Designing a minibinder against a Mytilus C-type lectin domain-containing protein

The target is a C-type lectin domain-containing protein from Mytilus.

Target sequence: MEDIKYFTEEKYDNLNETQAALMNTMMSYSQSLRLLNESIQELSHRQPEHLQSCINRDCHTGWIHFQNSCYLFGNDTLNWYEASSSCLSHHADLVKVETVDEETFLKTTARALGTHFWLGARDEVTEGSWVWSADDSDLDYTDWYPAEPKNYLVEEDCLELSGVHNWQWNDAPCKPSLIQFICEKRQVFPFF

Starting binder sequence: MSEDELQARMIAFYERWERRLDAMGDGEDAERQRELLNAFFRQALQMLQNPAGRDALRDFFSRL

The predicted pose of the binder on its target:
Amino acid sequence: MEDIKYFTEEKYDNLNETQAALMNTMMSYSQSLRLLNESIQELSHRQPEHLQSCINRDCHTGWIHFQNSCYLFGNDTLNWYEASSSCLSHHADLVKVETVDEETFLKTTARALGTHFWLGARDEVTEGSWVWSADDSDLDYTDWYPAEPKNYLVEEDCLELSGVHNWQWNDAPCKPSLIQFICEKRQVFPFF
Amino acid sequence: MSEDELQARMIAFYERWERRLDAMGDGEDAERQRELLNAFFRQALQMLQNPAGRDALRDFFSRL
């Protein structure tokens, strides 16, 4: 009994010291990155506007480059169909998740933004048959939260990256749910 | 370091810290550190949008 209690208290003290070191390290990184970002923003304000336009050549301003695509994390909260239309107005589609690397990027970014996002899949007329709206392909890679998708009786279900589902996939009613969304535009630039 | 490699390092950094923070459980200190991590990643995403930001991030991660 006493040996177990002593061992537990020693382990707790070691974890507390490690947590303090991690906290100090993260604070140092955050401060360093903030200062660098402020310096870069100040330099950008002193540069000609055409120079800033050249800086964003690979993706439009506000879009995030990852691998072979540009991604917009939309700020508006829309139903799935309105979100899809918004992406189309940018000559893009709601995001199609093809790989674990892409999912990790999307989930990490969504977690850092702290909110939920529509992805580009919906349930077909026949319940349980999910397709990507960008190209009508079936889901291959998936990251469903355990026990999802759930069958909503009378409503079409759409795919969300859900903060309340540990940033994994959830099915949600396409029309009554209003959340943010992710657009994807594949970069097809020949290099000659 | 290519931009793809830089993004991979940013994501790996975030995931490594998330695992460490999960080990701390749920408390004010853990929640504050999660907020710092998220702010760091958001700042890094902003910096990726221009060449000077990418160079600064490359320098930062090269020292880790």

All structures and outcomes described here are computed predictions, and none has been measured by experiment.

1. Following R32I/L45M/F60E, the binder is predicted to bind far less tightly than the starting design, which remains the current lead. Originally, binder R32 rests on target M23, L45 on target I64 and T109, and F60 on target Y29. The candidate cannot be placed reliably, so its contacts are unknown. Swapping an aromatic ring for a charge beside Y29 is a plausible cost, but any of the edits could contribute.

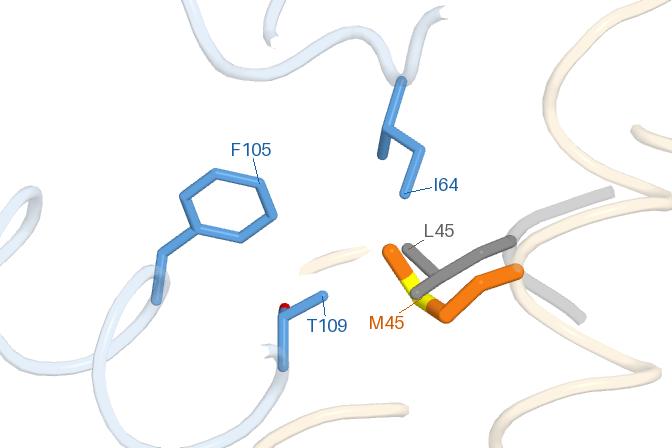
L45M, with the old side chain in gray, the new one in orange and target I64, F105 and T109 in blue. Dashes in these pictures mark polar contacts in a single prediction; only those that persist from model to model count as bonds in the text.

2. With L21I/F41Y/D59E, predicted binding improves, and this candidate becomes the current lead. On binder helix 2, Y41 keeps the ring's contacts with target T108, T109 and A112 and adds a hydrogen bond to T109. Binder Q43 also gains contact with target L33 and N37. Positions 21 and 59 make no consistent contact before or after, so a hydroxyl that suits the threonine patch is the likeliest explanation, although all three edits carry forward together.

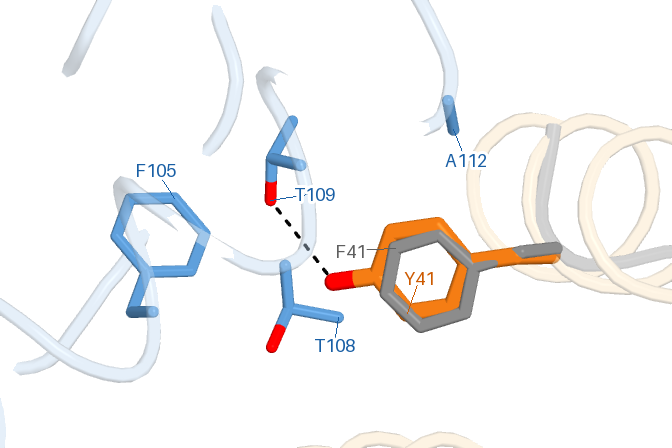
F41Y beside target F105, T108, T109 and A112.

3. Against the target, the Y14F/Q33D form is predicted to perform far worse than the current lead. In the lead, binder Y14 lies against target T108 and R111, and Q33 against target M23. The edits remove a hydroxyl and put a shorter, charged side chain beside a methionine. Without a dependable model of the new complex, their effects cannot be separated.

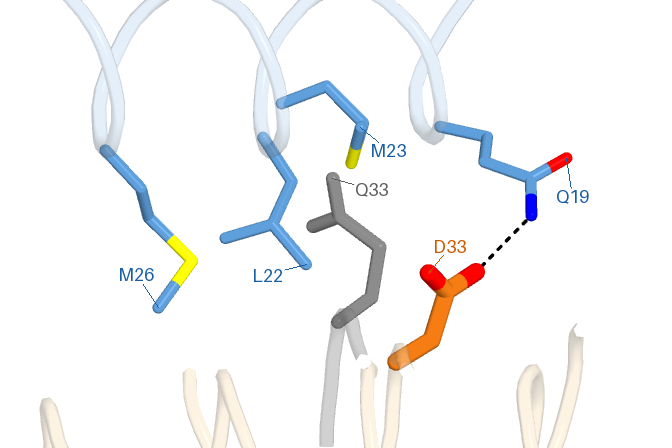
Q33D with target Q19, L22, M23 and M26.

4. In the M24N variant, the modelled interaction weakens. On binder helix 1, M24 leans on target Q19, whereas N24 makes a backbone hydrogen bond to Q19 and touches target L22. Other contacts appear too, including binder M47 with target L36. These gains do not explain the decline, though methionine's longer nonpolar chain may simply suit this spot better.

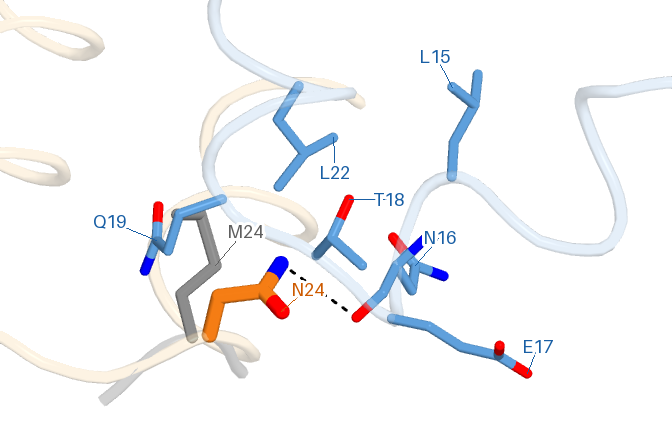
M24N near target T18, Q19 and L22.

5. Following M47W, the binder is expected to hold the target less tightly. Binder M47, on helix 2, fits against L33, N37 and I40 along one face of a target helix. Where the tryptophan would sit is uncertain, but its large, rigid ring may be unable to follow a surface that flexible methionine accommodates.

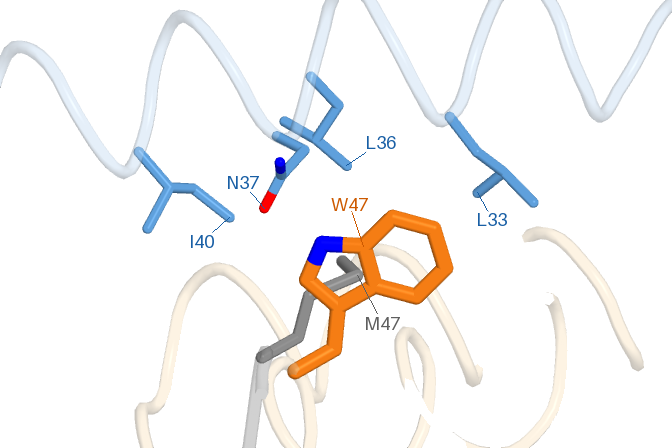
M47W among target L33, L36, N37 and I40.

6. With Y41F/R42H, predicted binding suffers badly. Returning binder Y41 to phenylalanine removes the hydroxyl available to bond with target T109. Histidine meanwhile replaces R42, which hydrogen bonds to the backbone of target A112 and lies against L113. No reliable arrangement emerges, so the idea that two neighboring polar anchors fail together remains an inference.

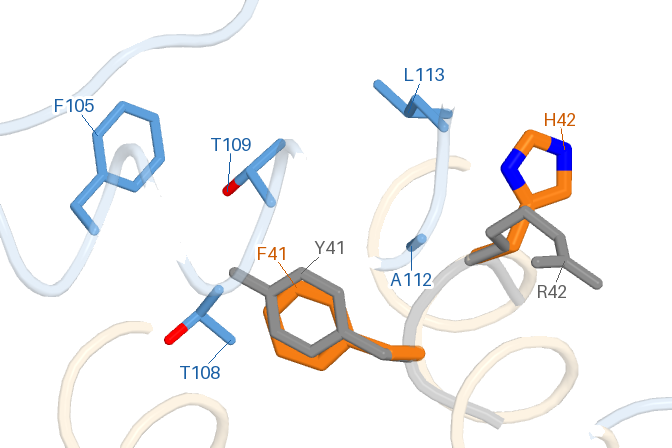
Y41F/R42H beside target T109, A112 and L113.

7. The Q7I/F40E form performs far worse than the current lead in the prediction. In the lead, binder Q7 bonds to the backbone of target H65 and touches F66, while binder F40 nestles among target M26, Y29, S30 and L33. The new contacts are unresolved. Burying glutamate in that largely nonpolar patch would probably be costly, but this candidate isolates neither edit.

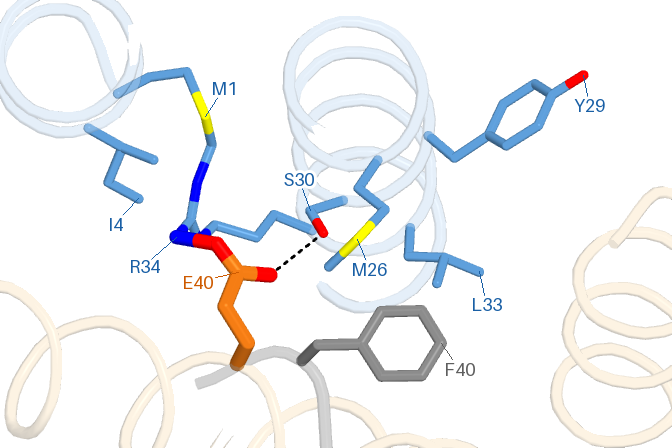
F40E with target M26, Y29, S30 and L33.

8. In the Y14F variant, the computed interaction is weaker. Binder Y14 sits against target T108 and R111, but F14 only grazes T108. Elsewhere, binder D22 gains a salt bridge to target R111, and binder Q43 loses target L33. This single edit shows that the hydroxyl matters in the model, perhaps by positioning the ring, since no hydrogen bond from it to the target is seen.

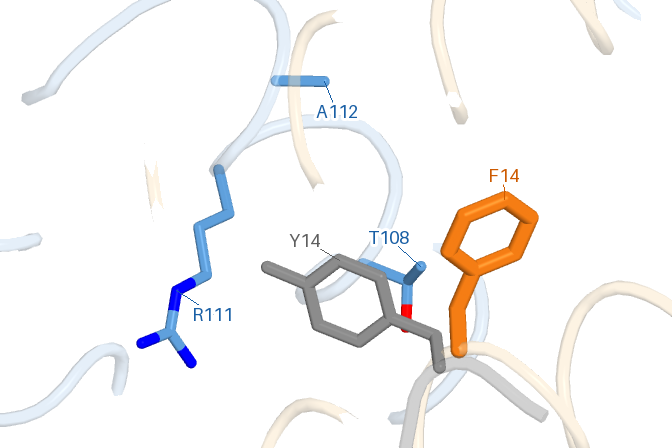
Y14F next to target T108, R111 and A112.

9. Following L36K/F40Y/L64F, the binder is predicted to bind much less tightly. In the current lead, binder L36 meets target M27, F40 occupies the patch around target M26 and L33, and the terminal L64 touches target Y29. The candidate has no trustworthy placement. Adding a charge, a hydroxyl and extra bulk along this greasy stretch may disturb its fit, with no one edit clearly responsible.

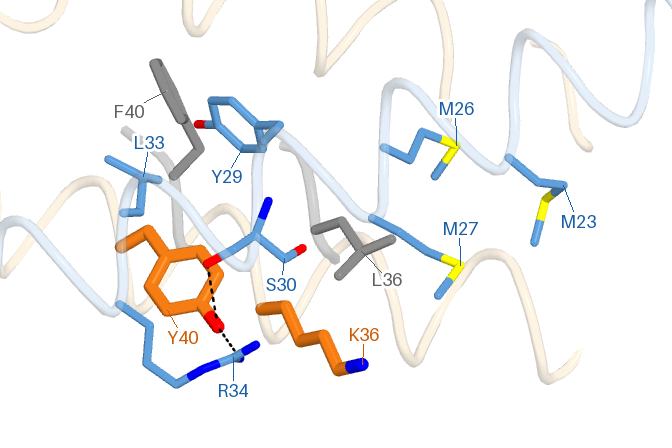
L36K/F40Y along target M26, M27, Y29 and L33.

10. With E18A/A56S, predicted binding is essentially unaffected, and the current lead stays. Binder E18 forms a salt bridge with target R111, which A18 hardly reaches. Binder D22 picks up a salt bridge to the same arginine, which may compensate. On helix 3, position 56 only brushes target I40 as either alanine or serine, so little seems to be at stake there.

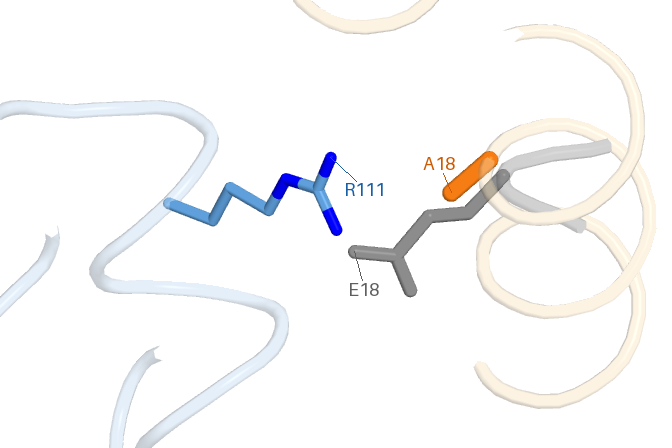
E18A beside target R111.

11. Against the target, the F13K/F40P form is expected to fare far worse than the current lead. Binder F13 and F40 both contact target Y29, and F40 also meets M26, S30 and L33. Both rings disappear, and proline may distort helix 2 because it cannot donate the usual backbone hydrogen bond. The modelled complex is too uncertain to distinguish these causes.

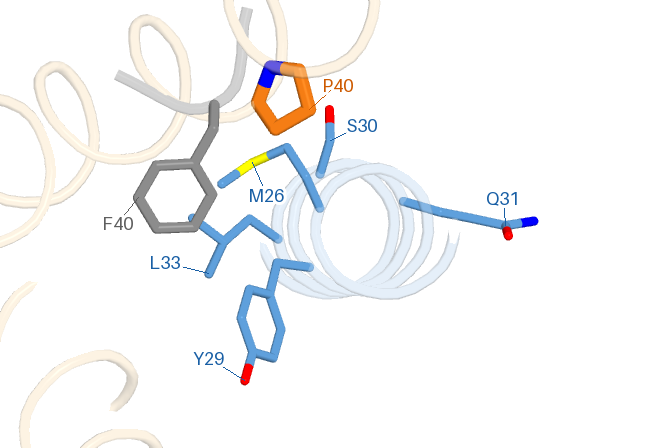
F40P laid onto the earlier design's pose, with target M26, Y29, S30 and L33.

12. In the E3Q variant, the predicted interaction strengthens, making this the current lead. Near the start of binder helix 1, E3 only skims target H65, whereas Q3 settles against it. The gain comes even though binder Q43 loses its packing against target N37. Glutamine keeps glutamate's size without its charge, which may help here: in the starting design, E3 lies close to the negatively charged target D58.

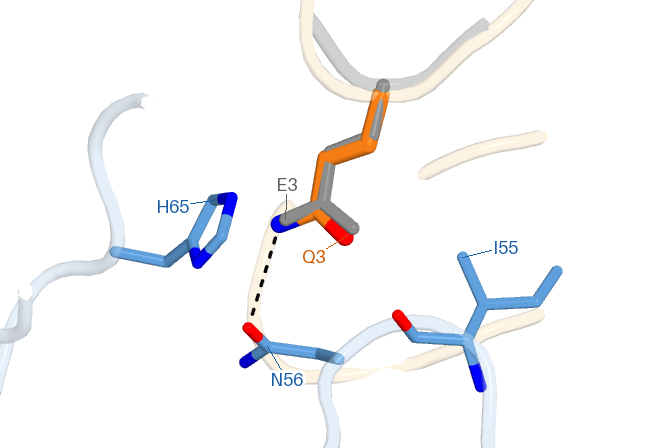
E3Q near target I55, N56 and H65.

13. Following Q33K, the binder is expected to bind far less tightly. Binder Q33, on helix 2, touches target M23 and hydrogen bonds to its backbone. K33 keeps the touch but loses the bond, and binder M24 and D29 both lose contact with M23. A neutral amide seems to suit this site better than a charge, which also fits the result for the candidate containing Q33D.

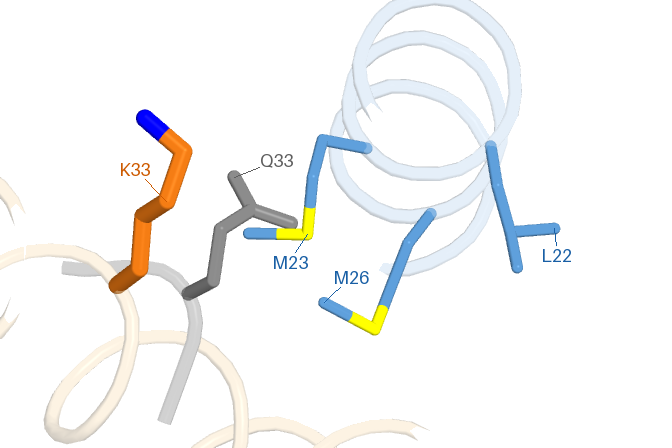
Q33K with target L22, M23 and M26.

14. With I11D/I21L/Y41F, computed binding drops sharply. Two edits undo changes from candidate 2, including the tyrosine that bonds to target T109, while the third puts aspartate where binder I11 meets target F105. The new contacts cannot be assigned. A charge against an aromatic ring and a missing hydroxyl are both plausible costs, whereas binder I21 has no lasting target contact to lose.

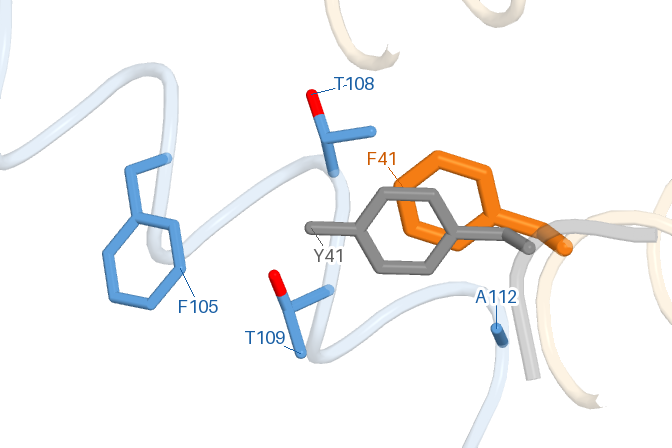
Y41F beside target F105, T108, T109 and A112.

15. The L37K/N38K/L64M form is predicted to perform far worse than the current lead. In the lead, binder L37 contacts target M26, N38 touches target A112 and bonds to the backbone of R111, and binder L64 meets target Y29. The candidate's position is uncertain. One lysine would face a nonpolar methionine and the other would approach a positive arginine, so either could be unfavorable.

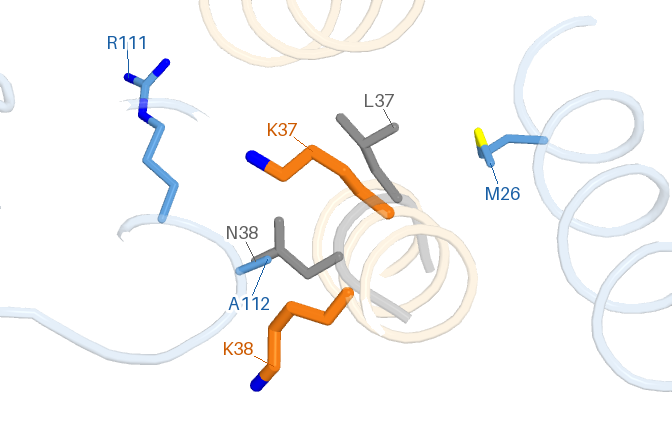
L37K/N38K laid onto the earlier design's pose, with target M26, R111 and A112.

16. In the Q7I/R63A variant, the modelled interaction is much stronger, and both edits pass into the current lead. Binder Q7 bonds to the backbone of target H65 and touches F66, while I7 gives up that bond and lies against both F66 and F105. Binder Q3 now bonds to the H65 backbone instead of resting against that residue, and binder D4 bonds to the backbone of target Q67, although binder N38 loses its bond to target R111. Position 63 has no consistent contact in either form, so a nonpolar side chain meeting two aromatic rings is the likelier source of the gain. That also points to F40E as the problem in candidate 7.

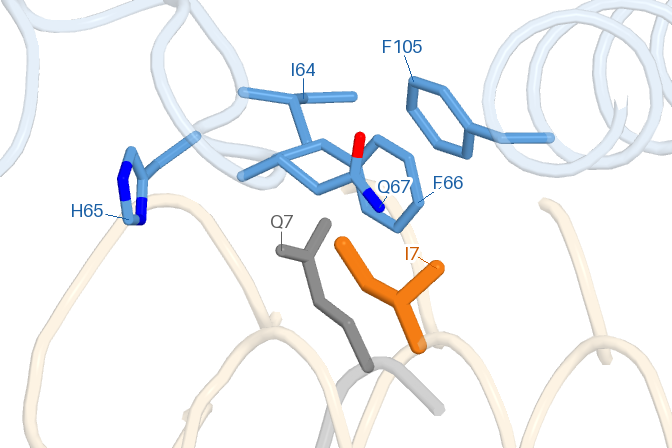
Q7I among target H65, F66, Q67 and F105.

17. Following N38V/Q43L/M47S, the binder is predicted to bind far less tightly. Binder V38 still touches target A112. L43 keeps target L33 but loses R34 and the hydrogen bond to N37, and the small S47 gives up methionine's contacts with target L33, L36 and N37. The binder also shifts, separating its F13 from target Y29 and its W17 from target T25. The losses suggest that positions 43 and 47 help hold it in register.

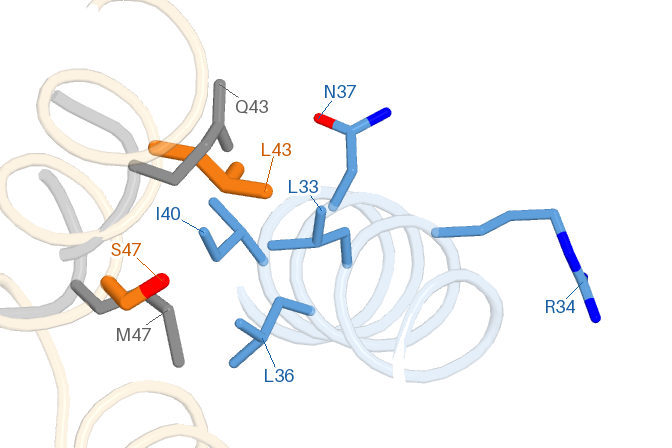
Q43L/M47S along target L33, R34, L36 and N37.

18. With L37I/R42H, predicted binding suffers, and the current lead stands. Binder I37 meets target M26 as leucine does, while H42 keeps target L113 but loses arginine's hydrogen bond to the A112 backbone. Binder L36 and F40 also lose their packing against target S30, despite some gains elsewhere. Histidine may be too short to make the bond, consistent with candidate 6, but isoleucine's different branching could contribute.

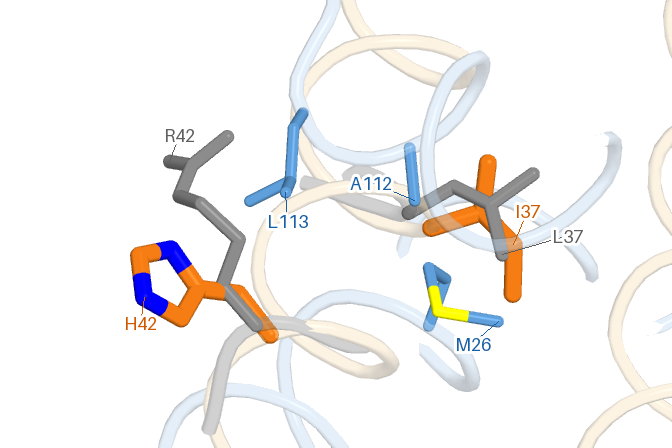
L37I/R42H with target M26, A112 and L113.

The best design overall is candidate 16, which carries E3Q/Q7I/L21I/F41Y/D59E/R63A. Its interface is modelled with confidence, and it is predicted to bind far better than the starting design.

Final binder sequence: MSQDELIARMIAFYERWERRIDAMGDGEDAERQRELLNAFYRQALQMLQNPAGRDALREFFSAL

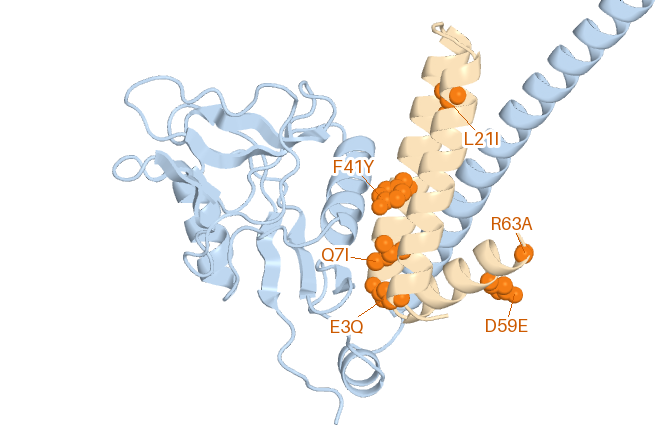
The final complex, with the target in pale blue, the binder in pale orange and side chains that differ from the start as orange spheres.

The predictions favor a binder that covers two target surfaces with nonpolar side chains and supports them with hydrogen bonds. The first surface is the target helix running from Q19 past I40. Binder F40 sits at its center, flanked by the aromatic F13, W17 and F60 and the aliphatic L36 and L37, although the evidence for these comes from contacts or combined edits. Single edits support methionine at binder positions 24 and 47 and glutamine at 33, while binder Q43 supplies a hydrogen bond to target N37.

The second surface spans target H65 to Q67 and F105 to L113. Here the predictions favor neutral glutamine at binder position 3, isoleucine at 7 and 11 against the target's phenylalanines, tyrosine at 14 and 41 beside its threonines, and arginine at 42 to reach the backbone of target A112. The salt bridge from binder E18 appears dispensable, at least when D22 can take over.

The predictions disfavor new charges on the nonpolar face, proline within helix 2, much larger or smaller side chains at 47, and removal of the tyrosine hydroxyls. The polar groups they favor are mostly neutral, or placed where the target offers a hydrogen-bonding partner.